# A minibinder for a Rhodospirillales peptidoglycan-binding protein

The target was a peptidoglycan-binding protein from Rhodospirillales, possibly a single domain of it.

Target sequence: MNRSLFAAFLAATAFAAPAYAACPTDSMTPDMYFAYVEGIQKTLTEQGFRPGVIDGKIGPNTRSAIRAYQKAAKLPVDGCPTQELLDHINFSQPKVYGPGKR

Starting binder: MSIKKIIKLIRKLILLLRKIIKEIFGALLPPEELEKIEMSLLEFETKTNQPLRKIERKIEESQ

Computed backbone of the complex, before any changes:
């Protein structure tokens, strides 16, 4: 099974390195992307992770906080600010809290 | 009925509301306007879940 994703590895937004894919931010417009990142930053801050400034921009602190949440929640640790991630934070039953909140 | 069960029910109702609103406006609006509705729902869902999450955490810490 050699889908276009497989054969192409051209998923670089300029088709980055082989075996790497951009985060699955599918058909998100820039406005939707910023809304999800901002929401993720807000909810991670409330749960004791430290994503940094809540500005809707994916930076190193935000990626680190996303990965920390994903690791604690036993999700694939990819650091991507997806709708699925925010839905998990908002709606699943988490026993997932960062060290900065009690 | 326990507080944890009430919070689960509230979350189910929020998801149902999201589904109904998207179905109604998905049939009526062009994609650009539908996107604005989706962003407003995202903000509402995030703001509503924050206090519920805090209550859940306090209940778990006291157990």
């Amino acid at each position: 099974m050699n889908r276009s994703l497989f054969a192409a590895f051209l998923a670089a937004t300029a088709f980055a390195a082989p075996a790497y894919a951009a985060c699955p931010t599918d058909s998100m417009t820039p406005d939707m992307y910023f809304a999800y990142v901002e929401g993720i930053q807000k909810t991670l801050t409330e749960q004791g992770f430290r994503p940094g400034v809540i500005d809707g921009k994916i930076g190193p602190n935000t990626r680190s906080a996303i990965r920390a949440y994903q690791k604690a929640a036993k999700l694939p640790v990819d650091g991507c600010p997806t709708q699925e991630l925010l839905d998990h934070i908002n709606f699943s039953q988490p026993k997932v809290y960062g060290p900065g909140k009690r | 009925m326990s507080i944890k069960k009430i919070i689960k029910l509230i979350r189910k109702l929020i998801l149902l509301l999201r589904k109904i609103i998207k179905e109604i406006f998905g049939a009526l609006l062009p994609p650009e306007e539908l996107e604005k509705i989706e962003m407003s729902l995202l903000e509402f869902e995030t703001k509503t879940n924050q206090p519920l999450r805090k209550i859940e955490r306090k209940i778990e810490e006291s157990q």

All structures and effects here were computed, not measured, with each effect judged by comparing predicted interfaces.

## The contact face of helix 2

The first candidate was p.Asn49Asp, in the binder's second helix, where the asparagine lay against target Asn90 and Phe91. It underperformed in silico, so the starting sequence remained the working design. The model could not place the variant with confidence. Aspartate has nearly the same shape as asparagine, which suggests that a negative charge was poorly tolerated beside the aromatic ring.

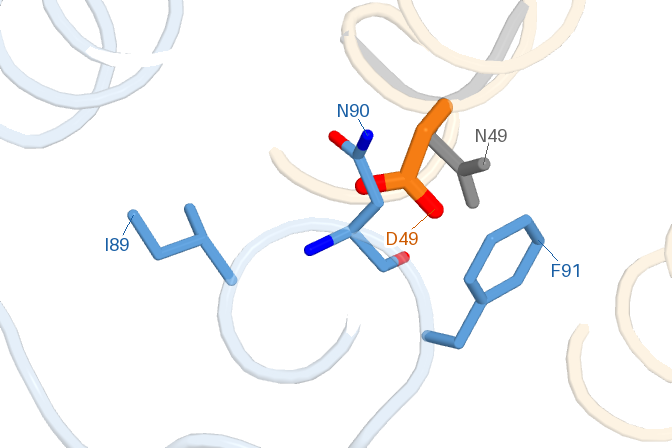
The p.Asn49Asp change, overlaid on the earlier pose near target Ile89, Asn90 and Phe91, with the old side chain gray, the new one orange and target residues blue. In every panel, a dashed line is a polar contact in that particular model; the description keeps to bonds found in a majority of the models.

Nearer the start of that helix, p.Met39Ile replaced a methionine that rested on target Asp31 and Met32. The calculation favored it, and it became the working design. Isoleucine kept those partners and also reached target Ala35, while binder Glu35 now sat near the like-charged target Asp31. A compact, branched side chain probably fitted this surface more snugly than flexible methionine.

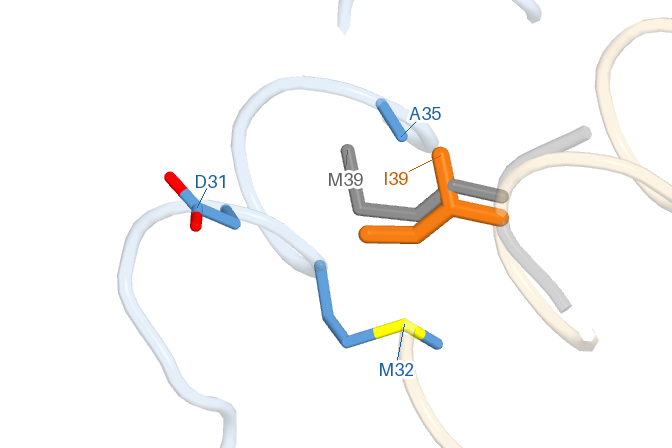
The p.Met39Ile change with target Asp31, Met32 and Ala35.

One helical turn along, binder Leu42 met a hydrophobic patch formed by target Ala35, Tyr36 and Leu86. Changing it with p.Leu42Phe was predicted to be harmful, and the leucine stayed. No reliable binding arrangement emerged, perhaps because the rigid ring was too bulky for the space between the helices.

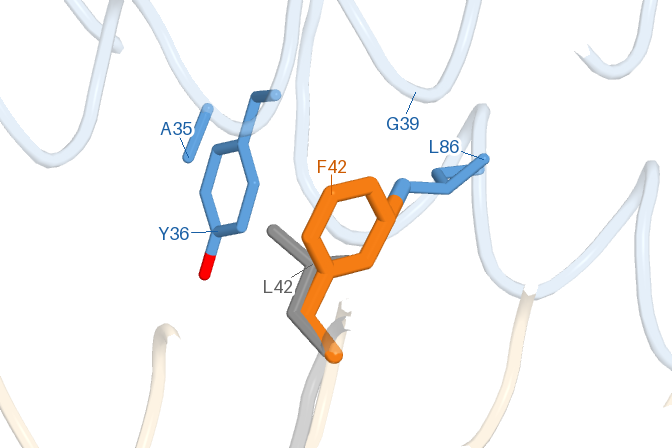
The p.Leu42Phe change with target Ala35, Tyr36, Gly39 and Leu86.

With p.Leu42Gly, the side chain touching that patch was removed altogether. This candidate underperformed by a wide margin and was dropped. Its position on the target was also uncertain. Glycine offers no side chain to bury and tends to destabilize helices, so both the contact and its scaffold may have suffered.

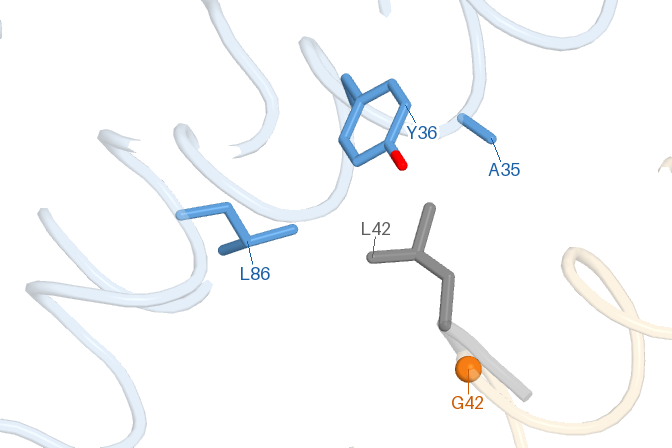
The p.Leu42Gly change, overlaid on the earlier pose beside target Ala35, Tyr36 and Leu86.

Next came p.Glu35Gly. The binder's glutamate hydrogen-bonded to target Thr29 and leaned on Thr29 and Met32, although it lay close to Asp31. The calculation disfavored the change, and it was not kept. Glycine made no lasting contact, and binder Arg57 lost a hydrogen bond to the backbone of target Glu46. The glutamate's contacts, and perhaps its support for the helix, apparently outweighed any repulsion from Asp31.

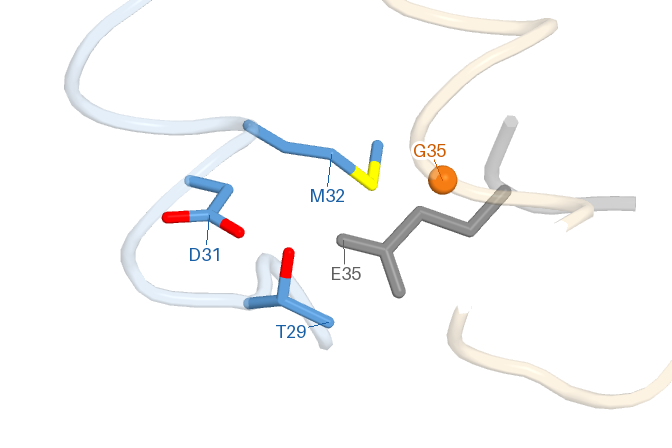
The p.Glu35Gly change with target Thr29, Asp31 and Met32.

## Helix 1 and its neighbors on helix 2

The candidate p.Arg11Glu/p.Gln50Met/p.Glu60Leu altered both helices. Binder Arg11, in helix 1, hydrogen-bonded to the backbone of target Asn90 and lay on Phe91, with the like-charged Lys95 nearby. Binder Gln50 touched and hydrogen-bonded to target Glu46, while binder Glu60 only grazed target Tyr97. The combination was predicted to be very harmful and was discarded. The modelled complex was too uncertain to yield contacts. Losing the arginine was a plausible cause, since glutamate cannot donate a hydrogen bond to a backbone carbonyl, but no single change could be blamed.

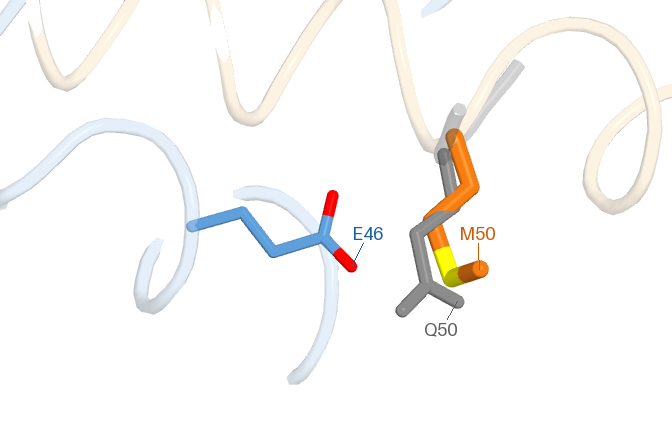
The p.Gln50Met change, overlaid on the earlier pose next to target Glu46.

In p.Arg11Ile/p.Glu35Arg, the same arginine on target Asn90 and Phe91 was replaced along with the glutamate bonded to target Thr29. The pair underperformed the working design and was set aside. Binder Ile11 still touched Phe91 but made no backbone hydrogen bond. Binder Arg35 stayed against Thr29 and Met32, exchanging the Thr29 hydrogen bond for a salt bridge with target Asp31. Elsewhere, binder Thr46 and Glu56 lost hydrogen bonds to target Asn90 and Gln93, respectively. The new charge pair seemingly failed to make up for these losses, though the two changes were not separated.

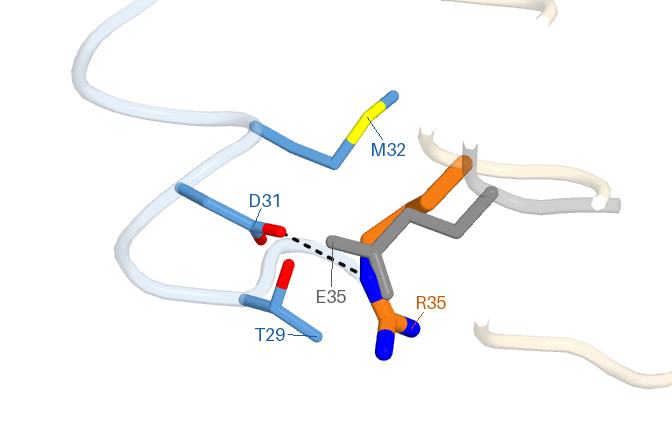
The p.Glu35Arg change with target Thr29, Asp31 and Met32.

Binder Leu15 sat against target Phe91, and binder Glu38 against target Met32. Both were changed in p.Leu15Ile/p.Glu38Ile, which the calculation strongly disfavored, so neither was adopted. There was no trustworthy pose to inspect. Isoleucine branches closer to the backbone than either original residue and may have fitted badly at one or both sites.

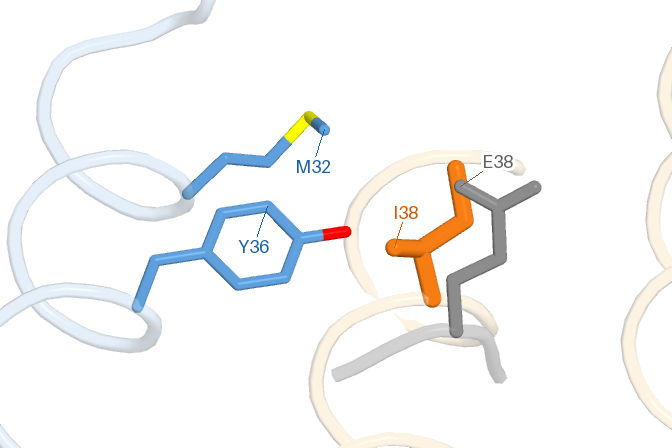
The p.Glu38Ile change with target Met32 and Tyr36.

The candidate p.Ile39Phe enlarged the residue covering target Asp31, Met32 and Ala35. It was predicted to be harmful, and isoleucine was retained. The ring touched Met32 and Ala35 but no longer Asp31, and binder Thr46 lost its hydrogen bond to target Asn90. Together with the methionine result, this suggested that a compact shape mattered more here than hydrophobic bulk.

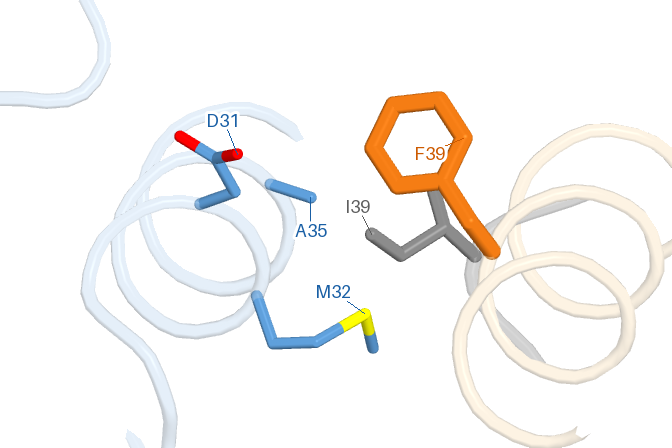
The p.Ile39Phe change with target Asp31, Met32 and Ala35.

With p.Leu15Phe/p.Glu38Val, the binder's leucine on target Phe91 became aromatic and its glutamate on target Met32 became small and nonpolar. This pair badly underperformed in silico and was rejected. The model found no convincing placement for it. The added ring may have crowded Phe91, or valine may have been a poor stand-in for the long, charged glutamate.

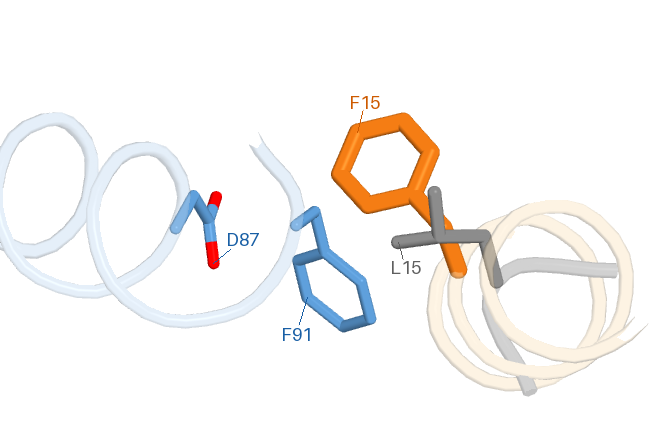
The p.Leu15Phe change with target Asp87 and Phe91.

The candidate p.Lys22Gln/p.Glu38Asp replaced a helix 1 lysine that just brushed target Gln83 and shortened the glutamate on target Met32. The predicted harm was large, and the working design stood. Again the pose was unresolved. Every candidate that replaced binder Glu38 had fared very poorly, even this one that preserved its charge, so its length or helix-forming tendency may have mattered. Each had carried a second change, however, which left that inference tentative.

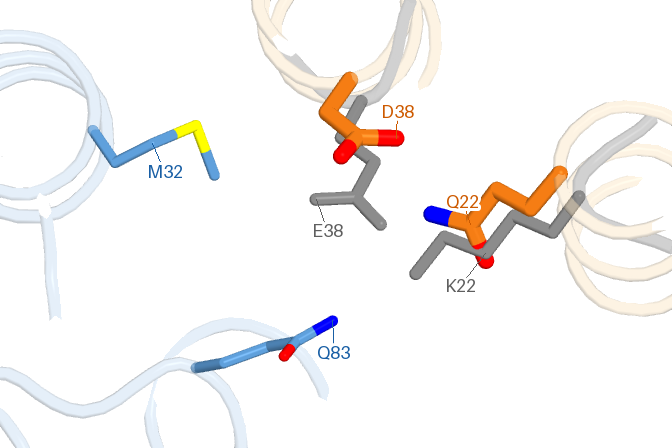
The p.Glu38Asp and p.Lys22Gln changes with target Met32 and Gln83.

## The middle of helix 2 and positions outside the interface

Binder Thr46 hydrogen-bonded to target Asn90, and p.Thr46Val replaced its hydroxyl with a methyl group. The change was predicted to be helpful and joined the working design. Valine gave up the hydrogen bond and nestled against target Lys42, Thr43 and Leu86. Because the two side chains are similar in size, the likely explanation was that this site preferred nonpolar contact, which leucine and the carbon portions of lysine and threonine can all supply.

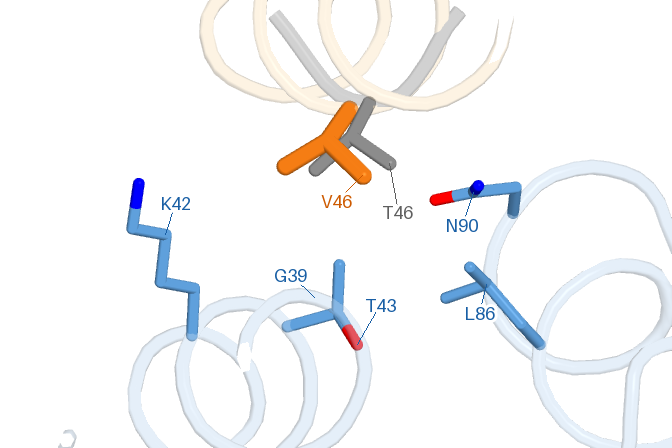
The p.Thr46Val change with target Gly39, Lys42, Thr43, Leu86 and Asn90.

The candidate p.Leu16Glu/p.Leu42Ile combined a helix 1 position that had no stable target contact with the leucine on target Ala35, Tyr36 and Leu86. It outperformed the working design in silico, and both changes were carried forward. Binder Glu16 remained out of contact, while Ile42 kept Ala35 and Tyr36 but no longer reached Leu86. The contacts did not explain the gain, and neither change was tested alone. Isoleucine did preserve the medium aliphatic size that phenylalanine and glycine had lacked.

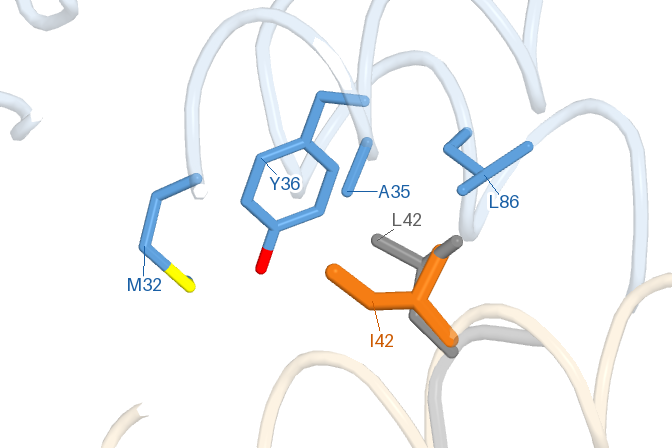
The p.Leu42Ile change with target Met32, Ala35, Tyr36 and Leu86.

In helix 1, p.Ile24Val trimmed a residue that had no consistent contact with the target. It was predicted to be harmless but brought no advantage, so it was not kept. Valine likewise stayed clear of the target, probably explaining the neutral result. Binder Glu45 picked up contacts with target Leu86 and Asn90, including a hydrogen bond to the latter, without any evident benefit.

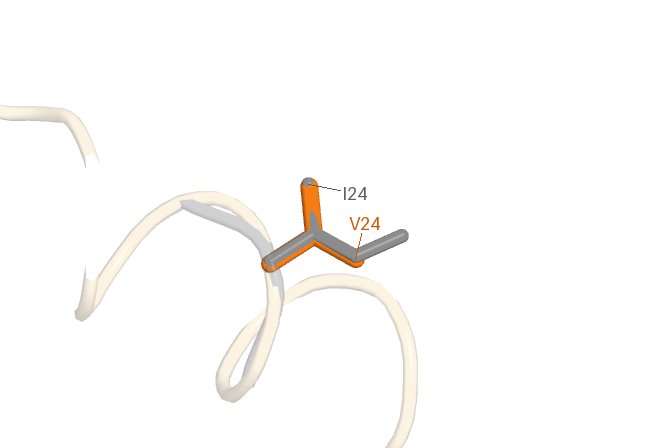
The p.Ile24Val change, with no target residue near enough to be drawn.

## The C-terminal half of helix 2

In p.Lys8Asp/p.Lys47Glu/p.Gln50Ile, neither binder lysine had a persistent partner on the target, while the glutamine lay against target Glu46 and hydrogen-bonded to it. The calculation favored this candidate, which became the working design. Binder Asp8, in helix 1, stayed out of contact. Binder Glu47 formed a salt bridge with target Lys42, and Ile50 rested on target Glu46 without the hydrogen bond. Binder Arg57 gained a salt bridge to that glutamate, while binder Arg53 lost its contact with target Thr43 and its hydrogen bond to Asn90. Better charge pairing was a plausible reason for the gain, although no individual change could be credited.

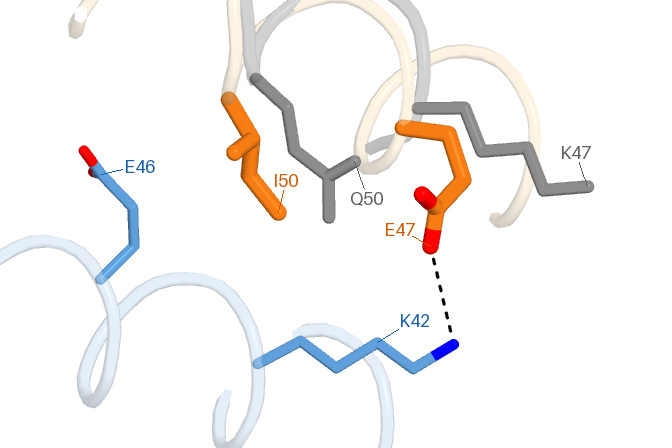
The p.Gln50Ile and p.Lys47Glu changes with target Lys42 and Glu46.

The change p.Glu56Asp shortened a binder side chain that lay along target Lys95. It underperformed in silico, and glutamate stayed. Aspartate only skimmed target Gln93, Lys95 and Tyr97, suggesting that the same charge on a shorter side chain lacked the reach to settle against this loop.

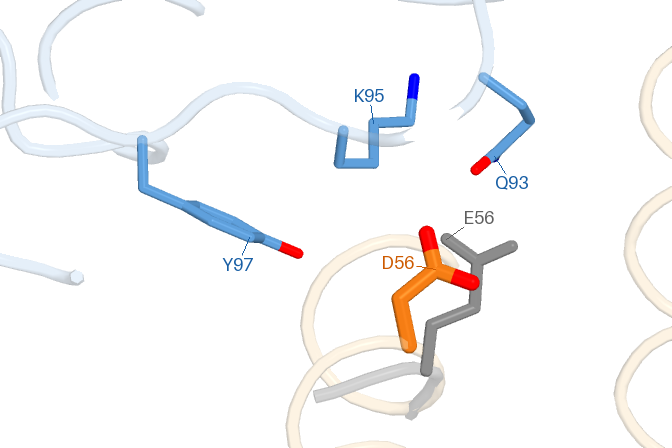
The p.Glu56Asp change with target Gln93, Lys95 and Tyr97.

## The resulting design

The best design carried p.Lys8Asp/p.Leu16Glu/p.Met39Ile/p.Leu42Ile/p.Thr46Val/p.Lys47Glu/p.Gln50Ile. It far outperformed the starting binder in silico, and its interface was predicted with confidence.

Final binder: MSIKKIIDLIRKLILELRKIIKEIFGALLPPEELEKIEISLIEFEVETNIPLRKIERKIEESQ

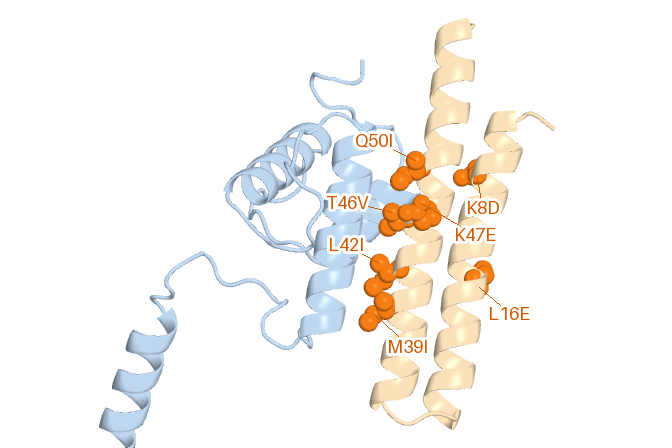
The whole final complex, with the target pale blue, the binder pale orange and side chains that differ from the start shown as orange spheres.

## What the predictions favored on this target

At the center of the interface, the predictions favored compact aliphatic side chains along helix 2. Binder Ile39 covered target Asp31, Met32 and Ala35, binder Ile42 met Ala35 and Tyr36, and binder Val46 lay against Gly39, Lys42, Thr43 and Leu86. Helix 1 surrounded target Phe91 with Arg11, Ile14 and Leu15, while Arg11 also bonded to the backbone of target Asn90 and Arg18 paired with target Asp87. Neutral asparagine was preferred to aspartate at binder position 49, beside target Asn90.

Around the edges, the favored design used long, charged side chains. Binder Glu35 bonded to target Thr29, Glu38 lay on target Met32, and Glu56 reached target Lys95. Binder Glu47 and Arg57 complemented target Lys42 and Glu46, respectively, with binder Ile50 also resting on Glu46.

The predictions argued against phenylalanine at binder positions 39 and 42, glycine at 35 and 42, and aspartate at 49 and 56. Replacing binder Arg11, Leu15 or Glu38 also looked risky, although that evidence came only from combined changes.